The target was an EVE domain-containing protein from Halovivax.

Target sequence: MSNVFLARCESPAFDETVVSPVDLTSVPEAPDGLADGESVRFWGVSDGSRNESNFAKLEPDDLVLFFRDDAYVATGRVETTVEDDEGWASDAFETGEPFTMLYSLSAVEEIQVPRAKVNRLFDYSDSYEPHGLLRVNPSNVDGSLAAIELALQRVSE

Starting minibinder sequence: MISVKELKKILKELMKKYGSSKDDKGKEEAYELVKELEEFAKKFGSELTKEALETLKNFAKFILKL

Computed backbone of the complex, before any changes:
């Protein structure tokens, strides 16, 4: 059972925690379970019932598409999820909103695919965009996550 | 799961479904993609798992929708 999520990523932290990995040996007190090793890529969401509902549905190997400035700019695969009740991520990075729920990522790839193209893939309107973290309706995901990743990379500008 | 023969048939059907609505550049790119996939499947089809063939089919579908 594989899910696709859309995630808003407009704050400066995105470049420091997803596009680049974080060196955990230089940032003590990261939540237990965020990473297996000394580095991690991660993103997060703030409190809110919709964010909590979507975050609870994240599972390992789910695909996340990151939205910024009218385009999808990165993809990644979920590794693990953790609560960040003490606000470690927002204390260490400029997240914009106070993150309370974090998810780690592997296989992160930068892309540049206009909003309308990605929306068409999932049968959404051309102007659709996520506000936080959103699970794509599973009925709109017709195929494999690997095929979606490859297609986005192929058409990326 | 699908076979190489079924993949070729599905690629033709996808081109009919999604290819006719594209502009000239999109049609050319779509035909080239289908040709590349058919050639790949012909050369290496006996070495591909049924799962890999399914992934190729889904990849073609998503490209043609984009």
């Amino acid at each position: 059972m594989s899910n696709v999520f859309l995630a808003r990523c407009e704050s400066p932290a995105f470049d420091e925690t997803v596009v680049s990995p974080v060196d955990l040996t230089s940032v003590p007190e990261a939540p237990d379970g965020l990473a297996d090793g000394e580095s991690v890529r991660f993103w997060g969401v703030s409190d809110g019932s919709r964010n909590e509902s979507n975050f609870a549905k994240l599972e390992p190997d789910d695909l996340v598409l990151f939205f910024r400035d009218d385009a999808y700019v990165a993809t990644g695969r979920v590794e693990t999820t953790v609560e960040d009740d003490e606000g470690w991520a927002s204390d260490a990075f400029e997240t914009g909103e106070p993150f309370t729920m974090l998810y780690s990522l592997s296989a992160v790839e930068e892309i540049q695919v206009p909003r309308a193209k990605v929306n068409r893939l999932f049968d959404y309107s051309d102007s659709y965009e996520p506000h936080g973290l959103l699970r794509v309706n599973p009925s709109n995901v017709d195929g494999s996550l690997a095929a979606i990743e490859l297609a986005l990379q192929r058409v990326s500008e | 799961m699908i076979s190489v023969k079924e993949l070729k048939k599905i690629l033709k059907e996808l081109m009919k479904k999604y290819g006719s609505s594209k502009d000239d550049k999109g049609k050319e790119e779509a035909y080239e993609l289908v040709k590349e996939l058919e050639e790949f499947a012909k050369k290496f089809g006996s070495e591909l798992t049924k799962e890999a063939l399914e992934t190729l089919k889904n990849f073609a579908k998503f490209i043609l929708k984009l």

All structures and outcomes described here were computational predictions, and none was measured by experiment.

The first variant combined p.Lys12Asn in helix 1 of the binder with p.Leu37Glu in helix 2. Neither original residue had assignable contacts, since the starting design could not be placed reliably on the target. The pair ranked lower, and the starting sequence remained the working design. The variant also lacked a dependable placement, leaving no structural explanation.

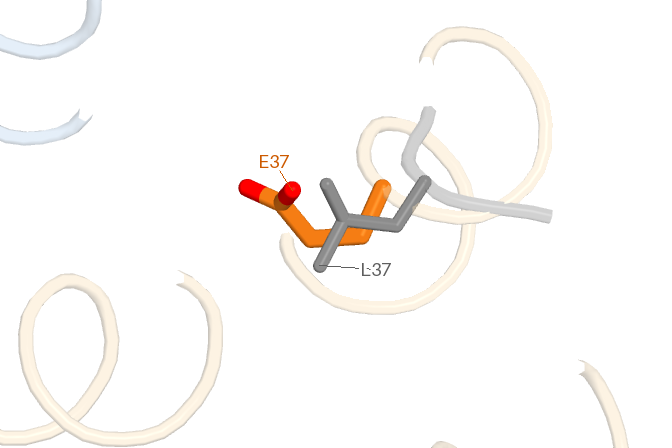
The binder change p.Leu37Glu, with the old side chain in gray and the new in orange; target residues, otherwise blue, are too distant to be drawn. These views use one predicted model apiece and draw its polar contacts as dashes; the description keeps to bonds found in a majority of the models.

Next, p.Lys12Ser and p.Met15Ser shortened two helix 1 side chains that had no defined partners. The calculation strongly favored this variant, which became the working design. The binder now adopted a defined position, with its Ser15 hydrogen bonded to target Arg154 and its Ser12 grazing target Leu150. Smaller side chains may have let helix 1 approach the target helix, although the two contributions were not separated.

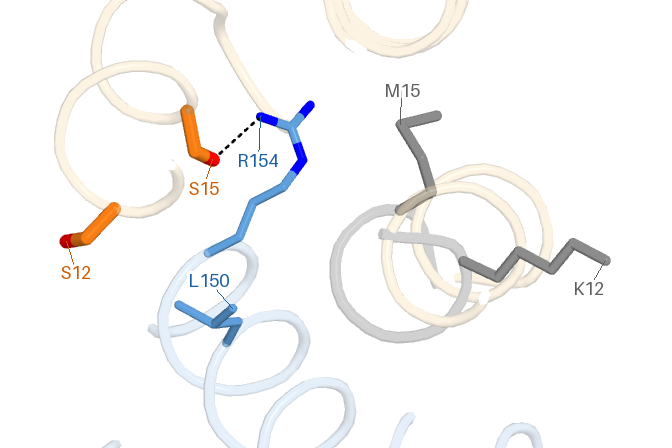
The changes p.Lys12Ser and p.Met15Ser, with target Leu150 and Arg154.

In helix 3, p.Thr55His replaced a threonine that hydrogen bonded to target Ser144 and lay against Ala146 and Ala147. The predicted effect was strongly negative, and Thr55 was kept. No reliable complex was obtained, plausibly because an imidazole ring could not fit where the compact threonine had supplied both a hydroxyl and a methyl group.

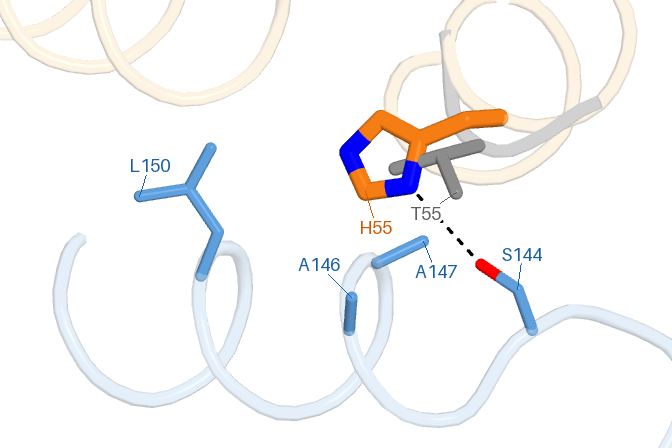
The change p.Thr55His, with target Ser144, Ala146, Ala147 and Leu150.

The changes p.Val4Ile and p.Leu11Met altered helix 1, where the valine had brushed target Ala146 and the leucine had rested on target Leu150. This variant ranked far lower and was discarded. Both new residues kept those contacts, but binder Asn58 lost its hydrogen bond to the backbone of target Ser144. A shift in helix packing was possible, though the contacts hardly explained so large an effect.

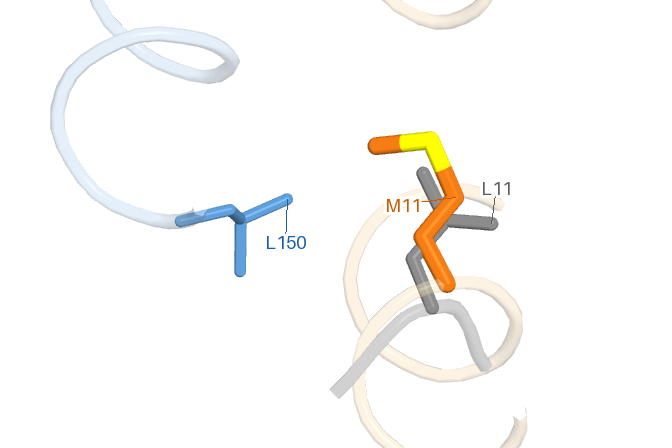
The change p.Leu11Met beside target Leu150.

The helix 3 change p.Asn58Ser exchanged an asparagine that contacted target Gly143 and hydrogen bonded to the Ser144 backbone. Predicted affinity was higher, and the change joined the working design. Serine preserved the hydrogen bond and fitted against both Gly143 and Ser144, suggesting that a shorter polar group suited this target loop. Elsewhere, binder Lys8 was no longer near the like charge of target Arg77, and binder Phe62 lost contact with target Ala151.

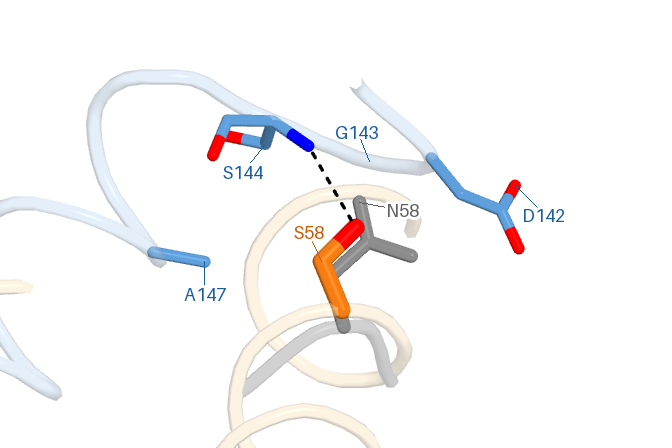
The change p.Asn58Ser, with target Asp142, Gly143, Ser144 and Ala147.

With p.Ser12Lys and p.Ser15Met, two starting residues returned in place of the serines that skimmed target Leu150 and hydrogen bonded to target Arg154, respectively. The reversal was heavily disfavored by the calculation, so both serines stayed. The binder again had no dependable position, indicating that its Ser58 could not compensate for the original helix 1 pair.

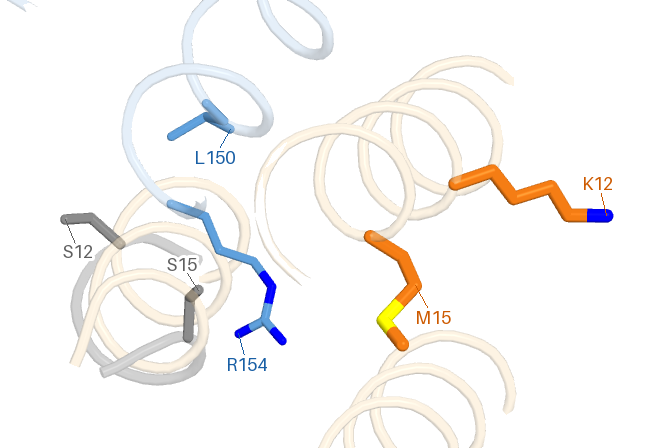
The changes p.Ser12Lys and p.Ser15Met, superposed on the earlier complex near target Leu150 and Arg154.

The change p.Ile63Leu concerned a helix 3 residue in marginal contact with target Arg154. It was predicted to be harmless but offered no gain, and was not adopted. Leucine made the same glancing contact, consistent with a position where the branching of an aliphatic side chain mattered little.

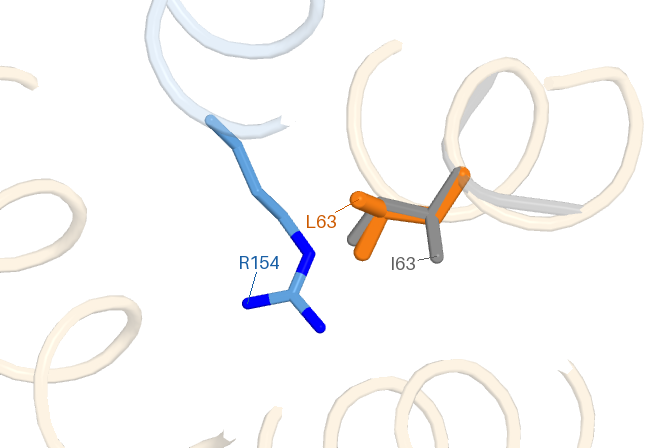
The change p.Ile63Leu beside target Arg154.

Binder Phe59, which lay against target Leu150 and Ala151, was then replaced through p.Phe59Lys. Predicted affinity was much lower, and the phenylalanine was retained. The variant could not be positioned with confidence. Lysine presumably removed a broad nonpolar surface while bringing a charge to a patch unable to compensate for its burial.

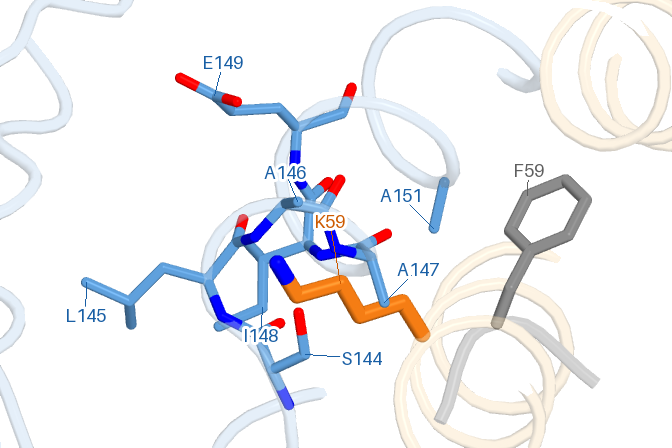
The change p.Phe59Lys, superposed on the earlier complex near target residues including Ala147, Ile148 and Ala151.

Another variant paired p.Lys8Glu with p.Phe62Met. The lysine had formed a salt bridge with target Glu149 and touched Ala146 and Leu150, while the phenylalanine had covered target Leu121, Asp142, Gly143, Ala147 and Ile148. The combination was predicted to be very harmful and was dropped. Glu8 retained only target Ala146, and Met62 contacted target Leu121, Ala147, Ile148 and Ala151. Binder Thr55 and Ser58 lost packing as Phe59 and Ile63 gained some. Repulsion from target Glu149 was a likely contributor, but could not be distinguished from loss of the ring.

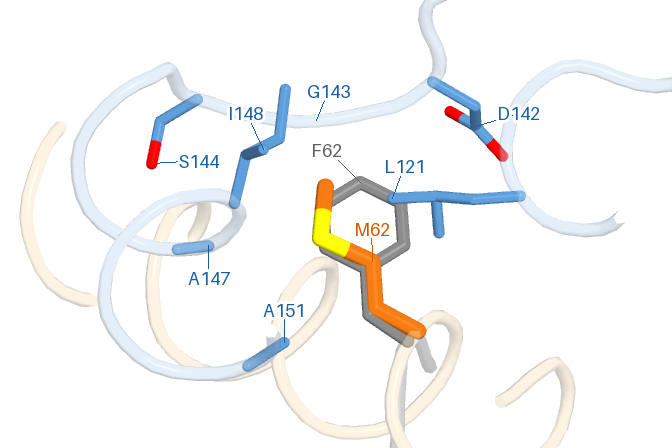
The change p.Phe62Met among target residues including Leu121, Ala147, Ile148 and Ala151.

Two loop positions were altered by p.Ser21Asp and p.Leu66Val. The serine had no persistent partner, whereas the leucine touched target Lys117, Leu121, Ala151 and Val155. The ranking was essentially unchanged, and the working design stood. Valine kept all of these contacts except Ala151, binder Ile63 settled against target Arg154, and binder Lys65 lost its hydrogen bond to the target Leu121 backbone. The terminus apparently accommodated a smaller hydrophobic residue.

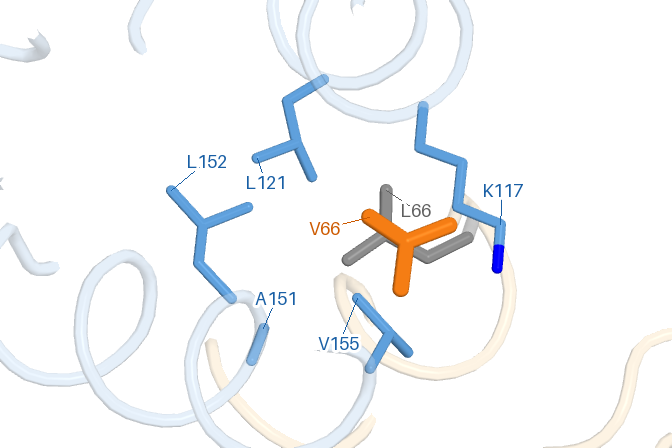
The change p.Leu66Val, with target Lys117, Leu121, Ala151, Leu152 and Val155.

The change p.Ser20Ile replaced a loop serine that leaned on target Arg154 and hydrogen bonded to its backbone. Its predicted effect was negative, and it was set aside. Isoleucine touched target Arg154 and Val155 but lacked the hydrogen bond, for which the added nonpolar contact seemed a poor exchange.

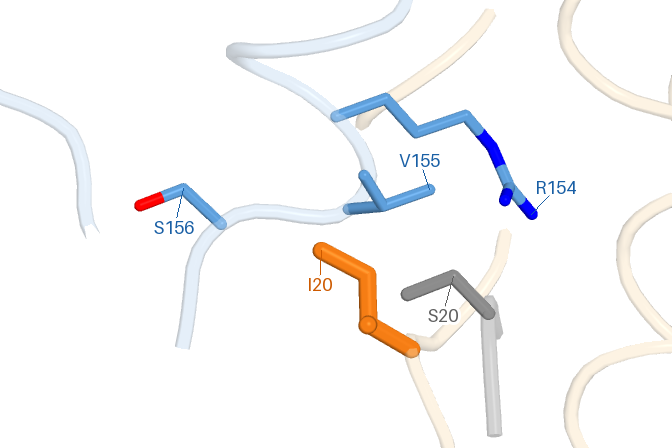
The change p.Ser20Ile, with target Arg154, Val155 and Ser156.

In helix 3, p.Phe62Leu was combined with p.Lys65Met. The ring had spanned target Leu121, Asp142, Gly143, Ala147 and Ile148, and the lysine had made a salt bridge with target Asp123 and a hydrogen bond to the Leu121 backbone. The predicted effect was neutral, and neither change was carried forward. Leu62 contacted target Ala147, Ile148 and Ala151, Met65 covered target Leu121, and binder Lys61 lost its hydrogen bond to the target Asp142 backbone. New hydrophobic packing may have offset the lost polar interactions.

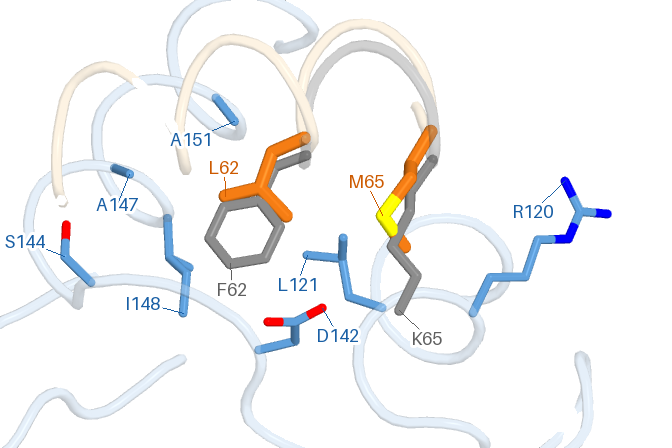
The changes p.Phe62Leu and p.Lys65Met, with target residues including Leu121, Ala147, Ile148 and Ala151.

The change p.Phe59His put a different ring in place of the one resting on target Leu150 and Ala151. The variant ranked far below the working design and was not kept. As with lysine, no trustworthy arrangement emerged, suggesting that this patch needed hydrophobic bulk that a smaller, polar aromatic ring could not supply.

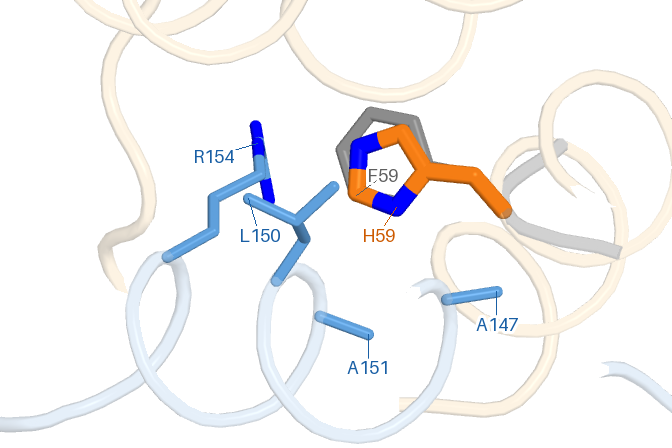
The change p.Phe59His, with target Ala147, Leu150, Ala151 and Arg154.

The next variant carried p.Leu33Ala and p.Lys61Arg. The helix 2 leucine had lain against target Arg154, and the lysine had engaged target Asp142 through packing, a salt bridge and a hydrogen bond to its backbone. The calculation strongly disfavored the pair, which was discarded. Ala33 made no lasting contact, while Arg61 kept both polar interactions without the packing. Binder Ser15 traded a hydrogen bond to target Arg154 for packing, and binder Lys65 lost its bond to the target Leu121 backbone. Poorer support around Arg154 may have mattered, but neither change was tested alone.

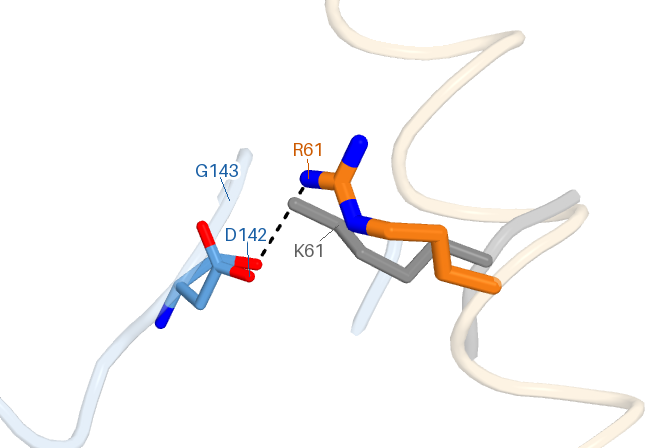
The change p.Lys61Arg, with target Asp142 and Gly143.

The changes p.Lys27Val and p.Ser58Ala replaced a helix 2 lysine without stable target contacts and the serine that adjoined target Gly143 and hydrogen bonded to the Ser144 backbone. Together they were predicted to be harmful, and both were left out. Ala58 touched only Gly143. Binder Lys61 lost its hydrogen bond to target Asp142, and binder Phe62 exchanged target Gly143 for Ala151, pointing to a looser hold on the target loop.

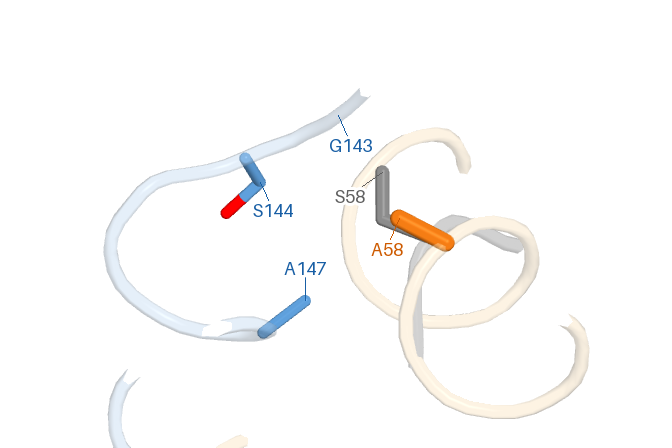
The change p.Ser58Ala, with target Gly143, Ser144 and Ala147.

In a further variant, p.Ser12Arg accompanied p.Leu66Met. The serine had only just reached target Leu150, and the leucine had sat among target Lys117, Leu121, Ala151 and Val155. Predicted affinity was about the same, so the working design was unaltered. Arg12 lay along target Leu150 and hydrogen bonded to Gln153, while Met66 kept the leucine's partners and bonded through its backbone to target Arg120. Binder Ile63 gained packing, but Lys8 lost target Ala146 and Ser15 lost a hydrogen bond to target Arg154. Gains and losses may have cancelled, and position 12 evidently did not have to be small.

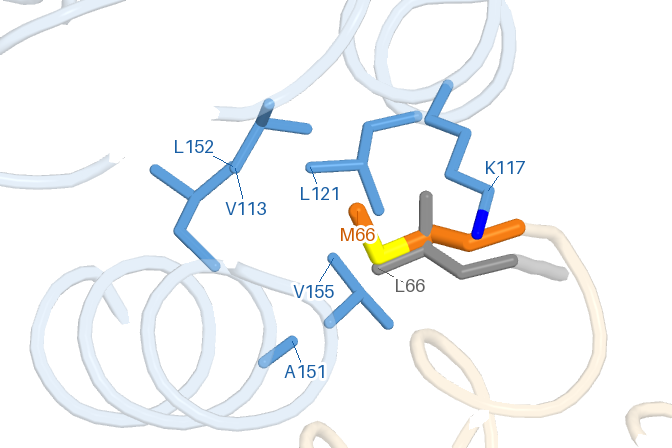
The change p.Leu66Met among target residues including Lys117, Leu121, Ala151 and Val155.

Made alone, p.Ser58Ala removed the hydroxyl from the residue that fitted against target Gly143 and Ser144 and bonded to the latter's backbone. This variant ranked lower, and Ser58 was retained. Alanine made only faint contacts with target Asp142, Ser144 and Ala147, and the contacts of binder Lys61 and Phe62 shifted as they had in the earlier pair. The serine's hydrogen bond therefore probably helped seat its neighbors on the loop.

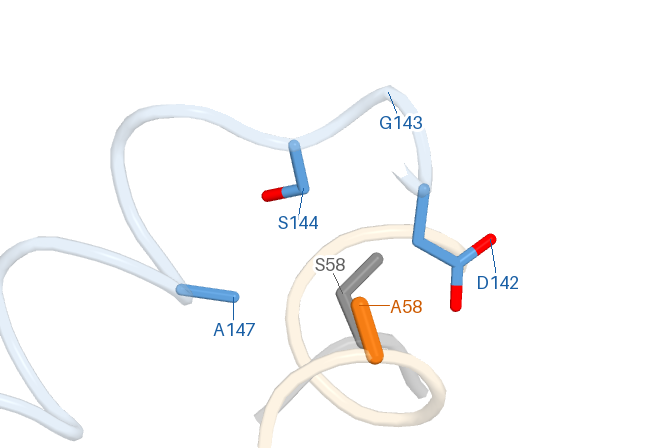
The change p.Ser58Ala, with target Asp142, Gly143, Ser144 and Ala147.

The changes p.Ser20Lys and p.Leu33Met involved two residues touching target Arg154, with the serine also bonded to its backbone. The pair was disfavored by the calculation and not adopted. Both new residues maintained those interactions, Lys20 added a hydrogen bond to the target Ser156 backbone, and binder Ile63 gained packing on Arg154. The contacts did not account for the outcome, although ordering two more flexible side chains may have carried a cost.

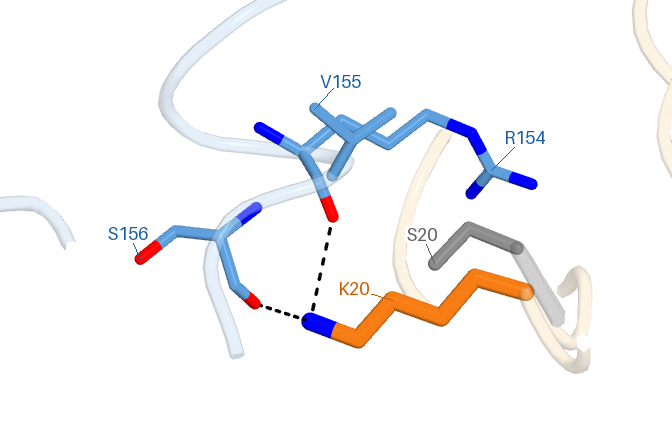
The change p.Ser20Lys, with target Arg154, Val155 and Ser156.

Two helix 3 rings were replaced by p.Phe59Leu and p.Phe62Pro. The first had covered target Leu150 and Ala151, and the second target Leu121, Asp142, Gly143, Ala147 and Ile148. Predicted affinity fell sharply, and the variant was rejected. No reliable binding geometry remained. Proline, which lacks a backbone amide hydrogen, probably distorted the helix, though the smaller residue at position 59 may also have contributed.

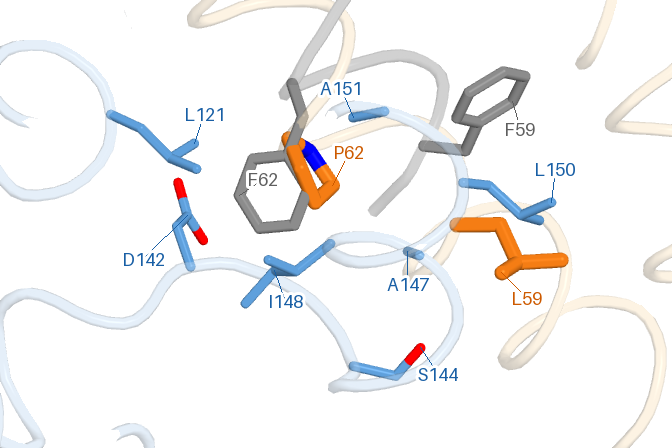
The changes p.Phe59Leu and p.Phe62Pro, superposed on the earlier complex near target residues including Leu121, Ile148, Leu150 and Ala151.

The best design overall thus carried p.Lys12Ser, p.Met15Ser and p.Asn58Ser. It ranked far higher than the starting design and had a confidently predicted interface.

Final minibinder sequence: MISVKELKKILSELSKKYGSSKDDKGKEEAYELVKELEEFAKKFGSELTKEALETLKSFAKFILKL

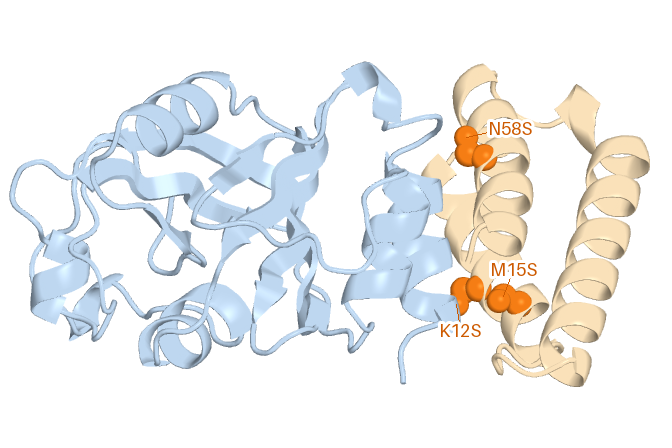
The final complex, with the target in pale blue, the binder in pale orange and the side chains that differ from the start as orange spheres.

The predictions favored a binder that covered the nonpolar target surface formed by Leu121, Ala147, Ile148, Leu150, Ala151 and Val155, here with binder Leu11, Phe59, Phe62 and Leu66. Position 59 was best served by phenylalanine. Position 66 accepted valine or methionine, and position 62 accepted leucine, each alongside a second change. Around this core, the calculation preferred small hydroxyl-bearing residues: binder Thr55 and Ser58 at target Ser144, and binder Ser15 and Ser20 at target Arg154, which binder Leu33 also supported. Binder Lys8, Lys61 and Lys65 complemented target Glu149, Asp142 and Asp123, respectively, although the last salt bridge appeared replaceable by nonpolar packing.

The predictions argued against polar or charged residues at binder position 59, a bulky ring at 55, and loss of the hydroxyl at 20 or 58. On the less direct evidence of paired changes, they also discouraged an acid at 8, methionine at 11 or 15, replacement of Leu33, and proline within helix 3.